Side-chain changes in a nanobody against an LprI-like protein

The starting design was a 117-residue nanobody modelled against a lysozyme inhibitor LprI-like N-terminal domain-containing protein from Pseudomonadota, possibly one domain of it. All structures and effects on binding here were predicted, and are presumably sensible estimates, but none was measured.

Target sequence: MKRFLLTALVAACSPLSVFASDCMDTASTQGEMNKCAHQLYKAADKQLNDTYHSVTTRLGDDAQIKKKLVAAQRNWVAFRDAECDFVAFQTAGGTVEPMVKLLCLEKVTTKRAAELQDYLDCQEGDTSCPLPPAK

Starting nanobody: QVQLQESGGGLVQAGGSLRLSCAASGSTSNLVMMGWYRQAPGKQRELVAVIVGIFTIYADSVKGRFTISRDNAKNTVYLQMDSLRPEDTAVYYCNARDKHDFDLAYWGQGTQVTVSS

The predicted pose of the binder on its target:
Amino acid sequence: MKRFLLTALVAACSPLSVFASDCMDTASTQGEMNKCAHQLYKAADKQLNDTYHSVTTRLGDDAQIKKKLVAAQRNWVAFRDAECDFVAFQTAGGTVEPMVKLLCLEKVTTKRAAELQDYLDCQEGDTSCPLPPAK
Amino acid sequence: QVQLQESGGGLVQAGGSLRLSCAASGSTSNLVMMGWYRQAPGKQRELVAVIVGIFTIYADSVKGRFTISRDNAKNTVYLQMDSLRPEDTAVYYCNARDKHDFDLAYWGQGTQVTVSS
């Protein structure tokens, strides 16, 4: 049994990086394009989660402001889901609907991550910033 | 029952521009996607730019250089190709797809784009 030869997916090192950038380029079927749109959304979701963790870390032990952040994020999730249901509605009954919804989810999620990043990037001394300075 | 007519291909120097057009005719009311694929010699056909619903999708290799647009009244999509490179040399195919059966694809006959160095 030569599992280490399969583990030596040496070719996987370089092609995996290119594969991530080429997903939509080679997608031509409904299933392939849906999979690529899902990968785009997952990447945006990861970016948001990473940024959200940075925000919670910056808030430290302040439970009161963290509770307000949690509430804001929960309402944003509800907005995201309703917005993308609305955006995808004109494709209802069509086989393209999952892809349209995923593209919407990716767009809205990327915008939210940018908004949270703006909080992390507040200038020192800005009293309107919801976050304390970096430690 | 959808026919696609492409125009605008040709020979251009590197750094130059071209604008491709594709007009759809026939039973176009259910089309959800229109756009462009390309095929260079010895390579598989690849996505260049498409409009699907209200979203645009670009291949990474053309992002920032190519712009897709649509005139819904004419059922026509355009591809503005700027900052052309020799690597953009290919046959460019117009593509359209039905919202009820996305794998039902309509193709134009292709237009050659050649970018000389």
């Amino acid at each position: 049994m030569k599992r280490f030869l399969l583990t030596a997916l040496v070719a996987a090192c370089s092609p995996l990086s290119v594969f991530a950038s080429d997903c939509m380029d080679t997608a031509s079927t409904q299933g392939e394009m849906n999979k690529c749109a899902h990968q785009l959304y997952k990447a945006a979701d990861k970016q948001l989660n990473d940024t959200y963790h940075s925000v919670t870390t910056r808030l430290g032990d302040d439970a009161q402001i963290k509770k307000k952040l949690v509430a804001a994020q929960r309402n944003w999730v509800a907005f995201r889901d309703a917005e993308c249901d609305f955006v995808a509605f004109q494709t209802a009954g069509g086989t393209v609907e999952p892809m349209v919804k995923l593209l919407c989810l990716e767009k809205v999620t990327t915008k939210r991550a940018a908004e949270l990043q703006d909080y992390l990037d507040c200038q020192e001394g800005d009293t309107s910033c919801p976050l304390p300075p970096a430690k | 029952q959808v026919q696609l007519q492409e125009s605008g291909g040709g020979l251009v120097q590197a750094g130059g521009s071209l604008r491709l057009s594709c007009a759809a005719s026939g039973s176009t009311s259910n089309l959800v996607m229109m756009g462009w694929y390309r095929q260079a010699p010895g390579k598989q056909r690849e996505l260049v730019a498409v409009i699907v619903g209200i979203f645009t999708i670009y291949a990474d290799s053309v992002k920032g250089r190519f712009t897709i647009s649509r005139d819904n009244a004419k059922n026509t999509v355009y591809l503005q190709m700027d900052s052309l490179r020799p690597e953009d040399t290919a046959v460019y195919y117009c593509n359209a797809r039905d919202k009820h059966d996305f794998d039902l694809a309509y193709w134009g006959q292709g237009t050659q784009v050649t970018v000389s160095s």

Numbering runs sequentially along each chain, not by an antibody scheme. CDR2 lay against target helices, with F55 among target V87, V100, L103 and C104. CDR3 reached target S28 to M33 and the loop at target T95, while framework L47 formed a backbone hydrogen bond with target D25. Each round altered the best nanobody so far, called the reference, and was compared with it.

1. F102G removed a CDR3 ring that had rested against target Q30, M33, V96 and M99. The design ranked higher and became the reference. The nanobody settled differently, and the backbones of its G102 and H100 formed hydrogen bonds with target T95. Losing the bulky ring probably let CDR3 approach that loop.

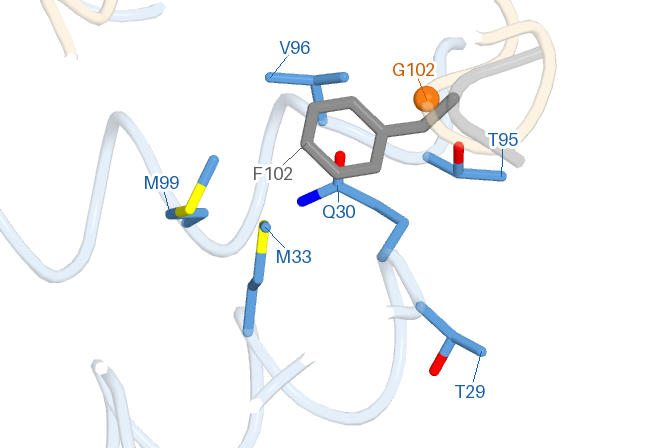
F102G near target Q30, M33, T95, V96 and M99, with the old side chain in gray, the new in orange and target residues in blue. These views use one predicted model apiece and draw its polar contacts as dashes; the description keeps to bonds found in a majority of the models.

2. A59Y/K99S replaced a CDR2 alanine that grazed target D25 and a CDR3 lysine that skirted target Q90, T91, G94 and V96. The pair was predicted to weaken binding and was dropped. The tyrosine leaned on target D25, while the serine remained only loosely engaged. Neither change could be blamed individually.

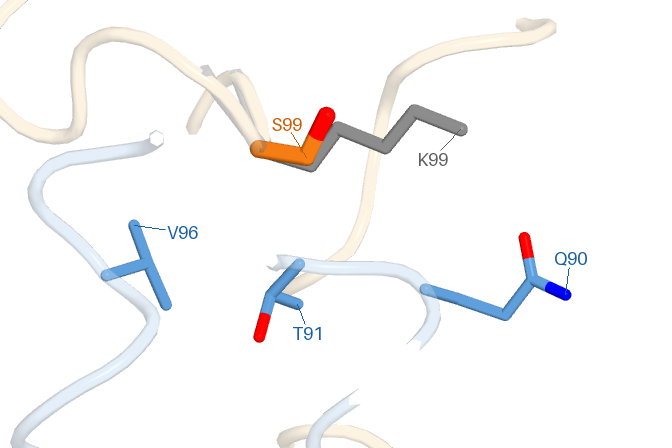
K99S with target Q90, T91 and V96.

3. F55W enlarged the CDR2 ring that sat against target V87, L103, C104 and K107. This variant ranked lower and was discarded. Its placement was too uncertain to read contacts from, although the indole may have been too large for the site.

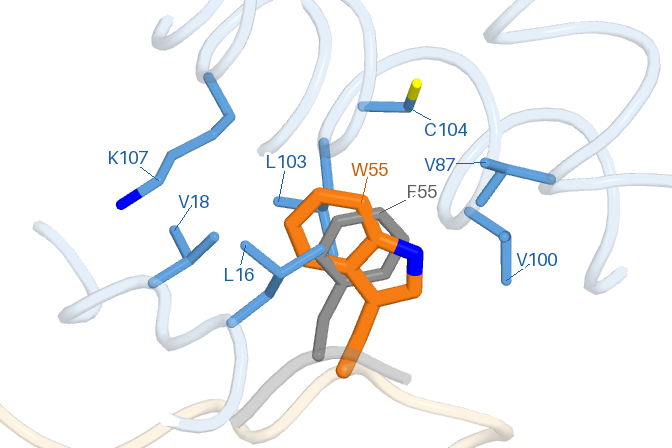
F55W with target V87, V100, L103, C104 and K107.

4. M33L/G53L/A59H changed a CDR1 methionine touching target M33 and M99, a CDR2 glycine without a consistent partner, and the alanine near target D25. Together they were predicted to improve binding, and all were kept. Binder L33 made only faint contact, but L53 reached target Q90 and V100, and H59 hydrogen-bonded to target D25. Added nonpolar burial and a polar partner for the carboxylate could both have contributed.

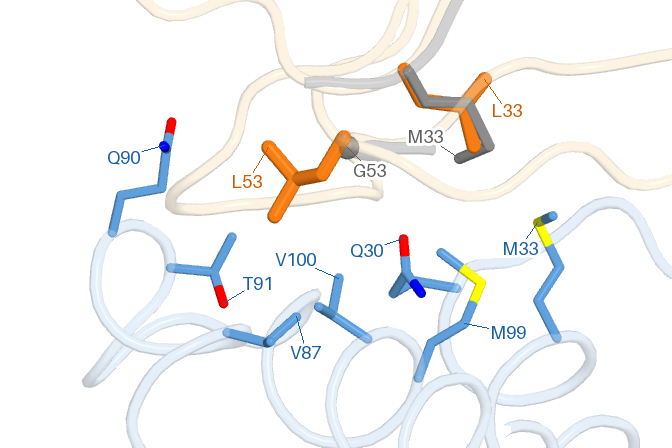
M33L and G53L with target M33, Q90, M99 and V100.

5. H59A/G102F restored two starting residues, replacing the histidine bonded to target D25 and the glycine bonded to target T95. The result ranked lower and was set aside. The alanine hardly reached target D25, and although the ring regained target Q30, M33 and V96, the backbone bonds from binder positions 100 and 102 to target T95 disappeared. This agreed with round 1 without separating the two changes.

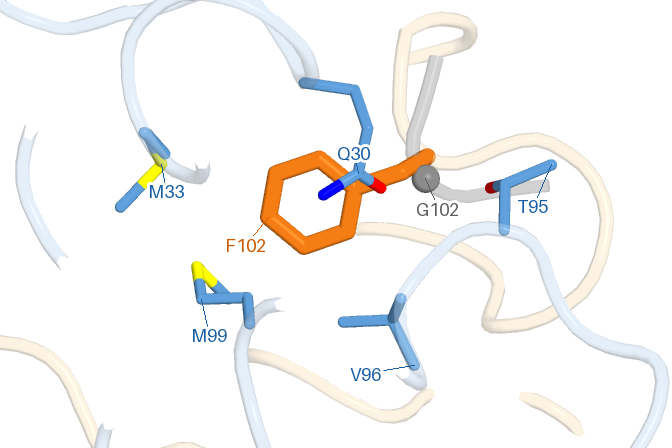
G102F with target Q30, M33, T95 and V96.

6. H59Y alone exchanged the histidine that lay against target D25 and hydrogen-bonded to it. It was predicted to impair binding severely, so histidine stayed. Tyrosine kept the contact but not the bond, suggesting that its longer side chain fitted poorly beside the aspartate.

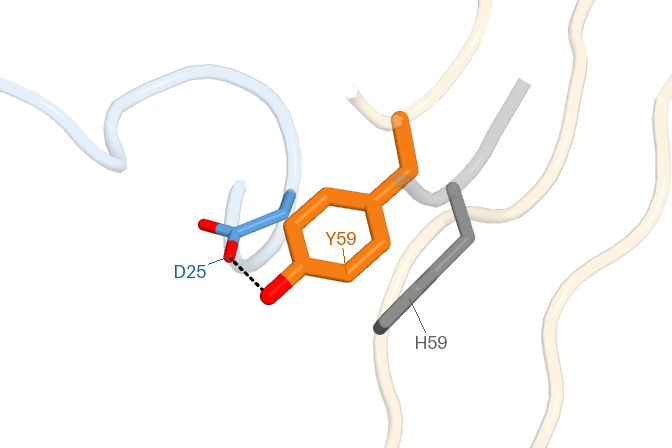
H59Y beside target D25.

7. R97S shortened a CDR3 arginine that hydrogen-bonded to the backbone of target S28. The ranking was essentially unchanged, and the reference stood. Serine found no lasting partner, and binder L47 and H59 lost their bonds to target D25, while binder D60 gained one. These bonds appeared dispensable or replaceable, so the lost bond alone might not explain round 6.

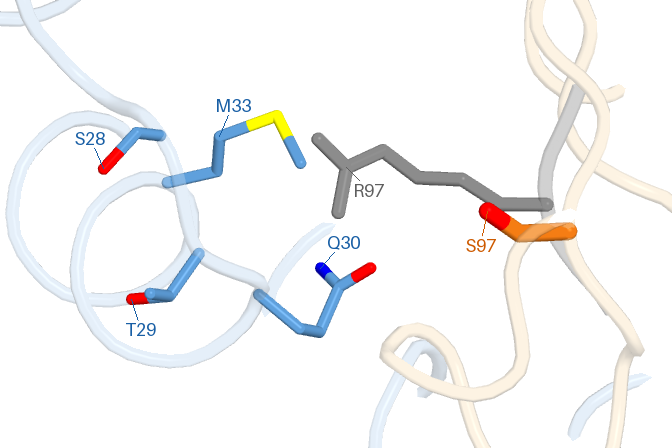
R97S with target S28, T29, Q30 and M33.

8. H100G removed the side chain of a CDR3 residue whose backbone bonded to that of target T95. Predicted binding stayed about level, and the change was not adopted. Glycine made the same bond, implying that the imidazole had added little.

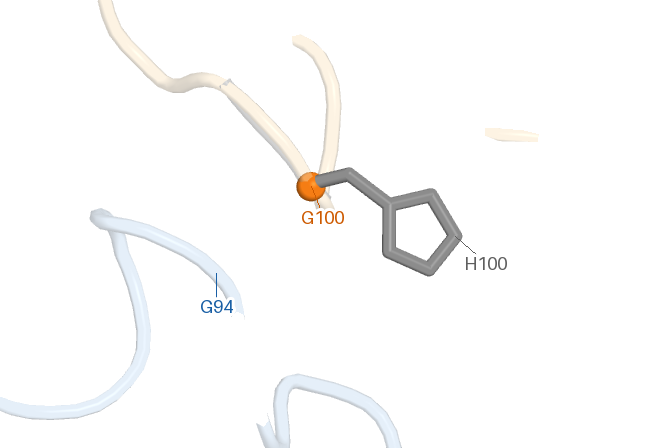
H100G near target G94.

9. R97W put an indole in place of the arginine bonded to target S28. The design ranked lower and was not retained. Tryptophan touched target S28, T29 and M33, but binder H100 lost its bond to target T95, and binder D103 its bond to target Q30. Since serine had been tolerated, bulk displacing CDR3 was a likelier cause than loss of the arginine.

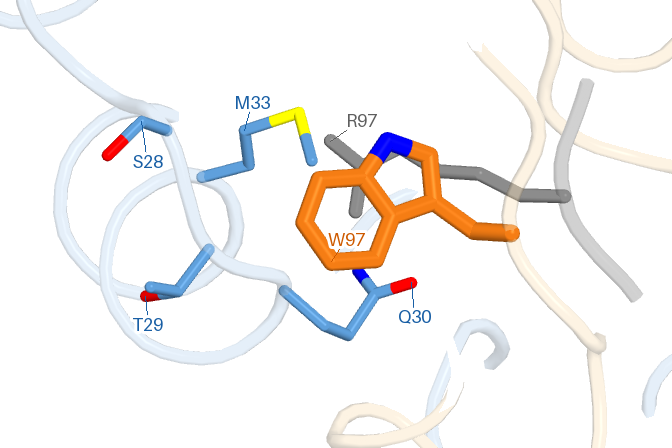
R97W with target S28, T29, Q30 and M33.

10. H100K introduced a long, charged side chain at the position backbone-bonded to target T95. It ranked about level with the reference, which was kept. Lysine preserved that bond and added one to the backbone of target A92, perhaps too exposed to water to matter.

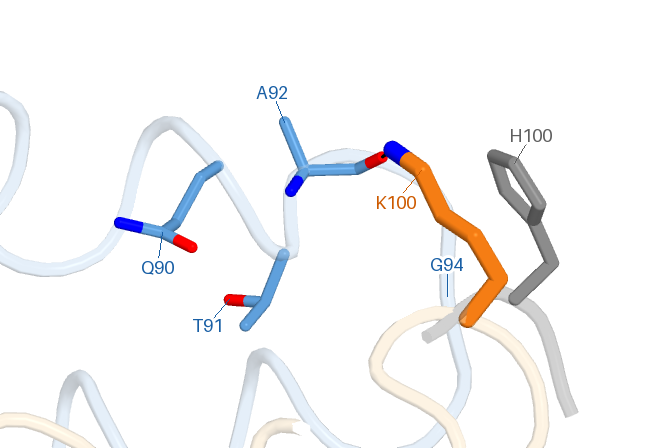
H100K with target Q90, T91, A92 and G94.

11. I57W replaced a CDR2 isoleucine lying against target M24 and L103. The change was predicted to strengthen binding and was carried forward. Of those two residues, tryptophan retained only target M24, which framework L47 now also touched, and framework Y37 bonded to the backbone of target A27. The broad ring may have covered the methionine better and reseated the neighboring framework.

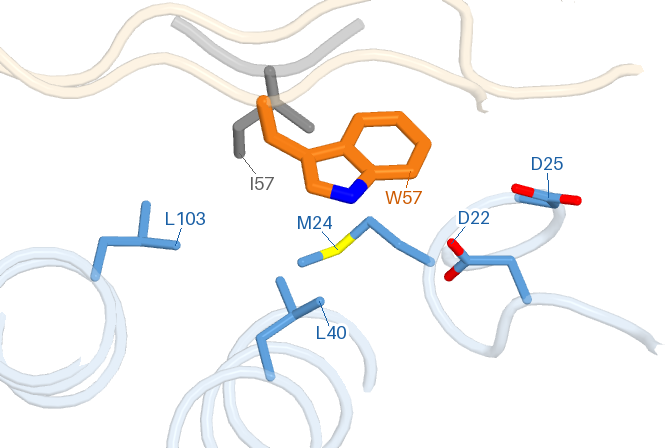
I57W with target M24, D25, L40 and L103.

12. H100T placed a small, branched residue where histidine bonded to the backbone of target T95. The ranking hardly moved, and histidine remained. Threonine kept the bond and made a further one to target T95, again suggesting that the main chain mattered more than extra polar contacts.

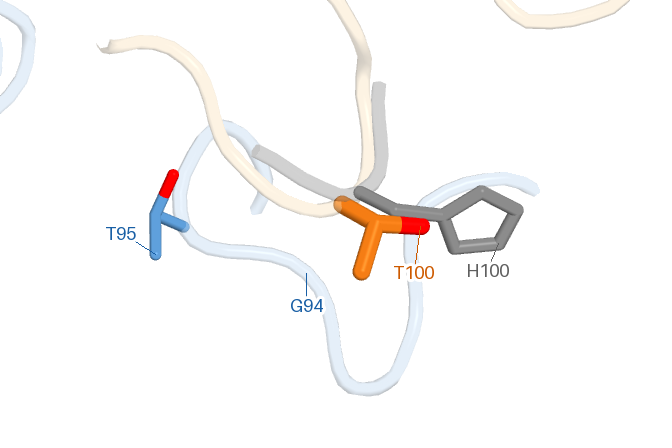
H100T with target G94 and T95.

13. F55L/H100N/G102Q altered the ring contacting target V87, V100, L103, C104 and K107, along with the histidine and glycine bonded to target T95. No appreciable difference in binding was predicted, and the set was not taken up. Leucine held only target L103 and C104, and both CDR3 positions lost their bonds. Binder L53 and I54 gained target T91 and V87, respectively, but the contacts did not clearly explain why the losses cost so little.

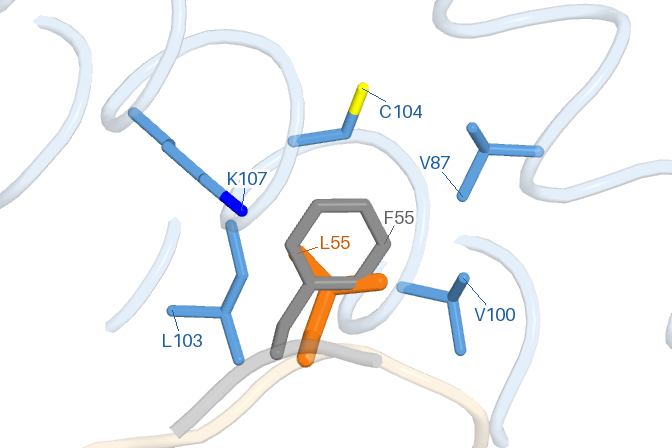
F55L with target V87, V100, L103, C104 and K107.

14. W57N exchanged the indole on target M24 for a small amide. The variant ranked far lower and was rejected. Asparagine only brushed target A20, M24 and L40, and binder Y37 lost its bond to target A27. With tryptophan above isoleucine and asparagine well below tryptophan, this site seemed to reward a large nonpolar surface.

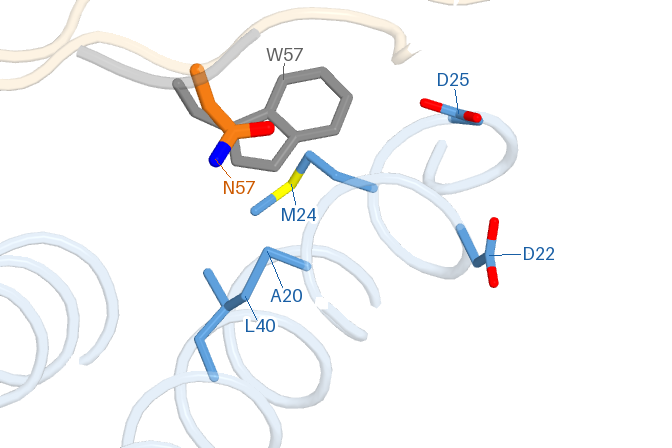
W57N with target A20, M24 and L40.

15. K99W/H100Y replaced the lysine loosely following the target loop from Q90 to V96 and the histidine bonded to target T95. The design ranked higher and became the reference. Binder W99 lay against target T91 and G94 and made backbone bonds with target T95 and V96, while Y100 covered target G93 and G94 and stayed bonded to target T95. Glycines leave the backbone accessible to flat rings, which may explain the gain, although neither change was tested alone.

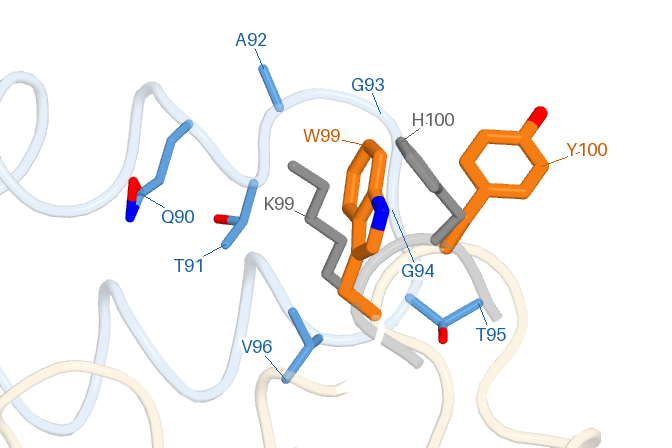
K99W and H100Y with target T91, G93, G94, T95 and V96.

16. L53N substituted a similarly sized polar residue for the leucine against target Q90 and V100. It was predicted to weaken binding, and leucine was retained. Asparagine still met target V100 and bonded to the backbone of target V87, but lost target Q90. The new bond probably did not repay the cost of burying an amide.

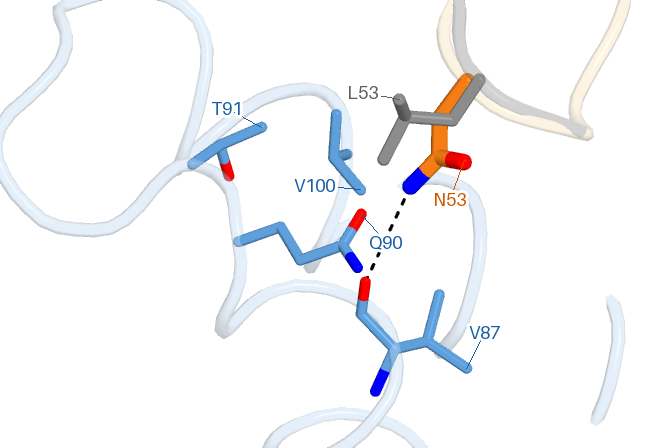
L53N with target V87, Q90, T91 and V100.

17. L33M/W57I/W99F changed the leucine touching target M33, V96 and M99, the tryptophan on target M24, and the tryptophan along target T91 to V96. The combination ranked much lower and was abandoned. Methionine lost target V96, and phenylalanine stayed on the loop but lacked the backbone bond to that valine. Isoleucine regained target L103, while the framework contacts gained in round 11 vanished. Reversing that round plausibly explained part of the decline.

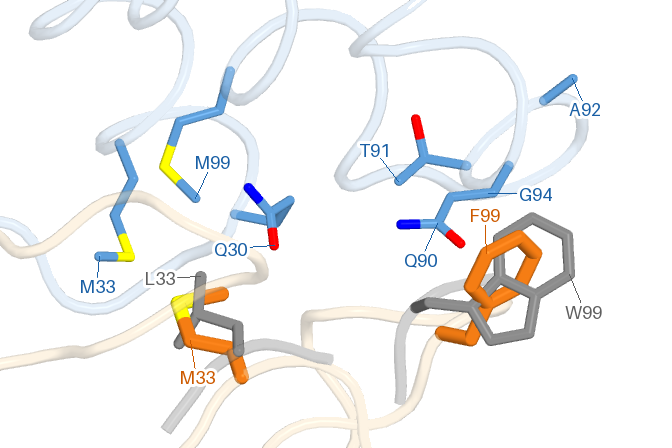
W99F and L33M with target M33, T91, G94 and M99.

18. L33V/L53H replaced the leucine against target M33, V96 and M99 and the leucine against target Q90 and V100. These changes were predicted to impair binding and were not kept. Valine reached only target V96, and histidine only target V100, which binder F55 no longer touched. Shorter reach and greater polarity may each have eroded the nonpolar interface.

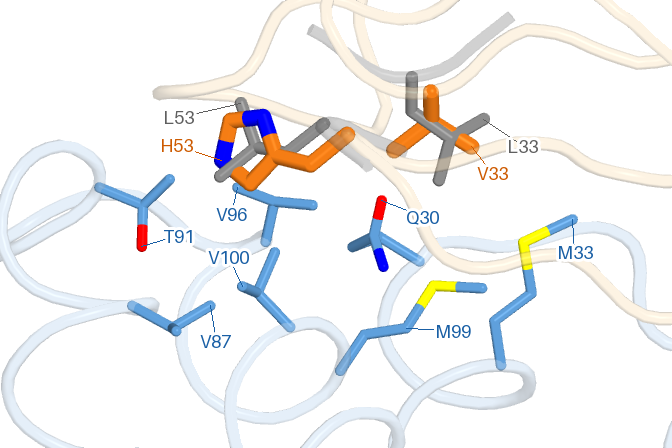
L33V and L53H with target M33, V96, M99 and V100.

The best design overall came from round 15 and carried M33L/G53L/I57W/A59H/K99W/H100Y/F102G. It ranked far higher than the start, and its interface was predicted with confidence.

Final nanobody: QVQLQESGGGLVQAGGSLRLSCAASGSTSNLVLMGWYRQAPGKQRELVAVIVLIFTWYHDSVKGRFTISRDNAKNTVYLQMDSLRPEDTAVYYCNARDWYDGDLAYWGQGTQVTVSS

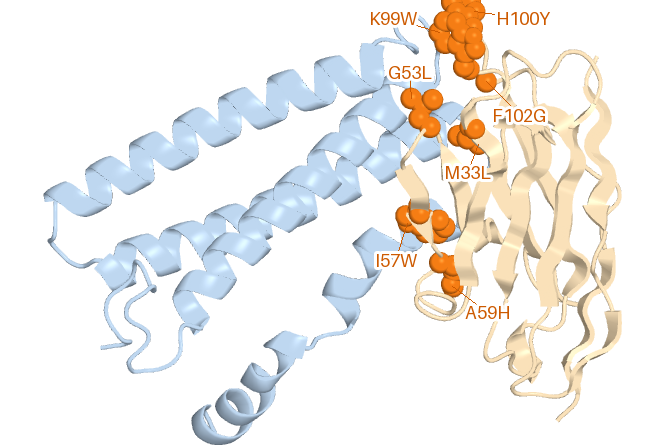
The whole final complex, with the target in pale blue, the nanobody in pale orange and side chains that differ from the start as orange spheres.

For this target, the predictions favored nonpolar coverage of the helices: tryptophan at binder position 57 over target M24, leucine at 53 against target Q90 and V100, and phenylalanine at 55 near target L103 and C104, although leucine there was tolerated alongside other changes. Leucine at binder position 33 bridged target M33, V96 and M99, but was never tested alone. Histidine at binder position 59 suited target D25. Along the target loop from T91 to T95, the models preferred aromatic residues at binder positions 99 and 100 as a pair, with glycine at 102 and main-chain hydrogen bonds to target T95. They disfavored polar residues at binder positions 53 and 57, tyrosine at 59, tryptophan at 55 or 97, and phenylalanine at 102.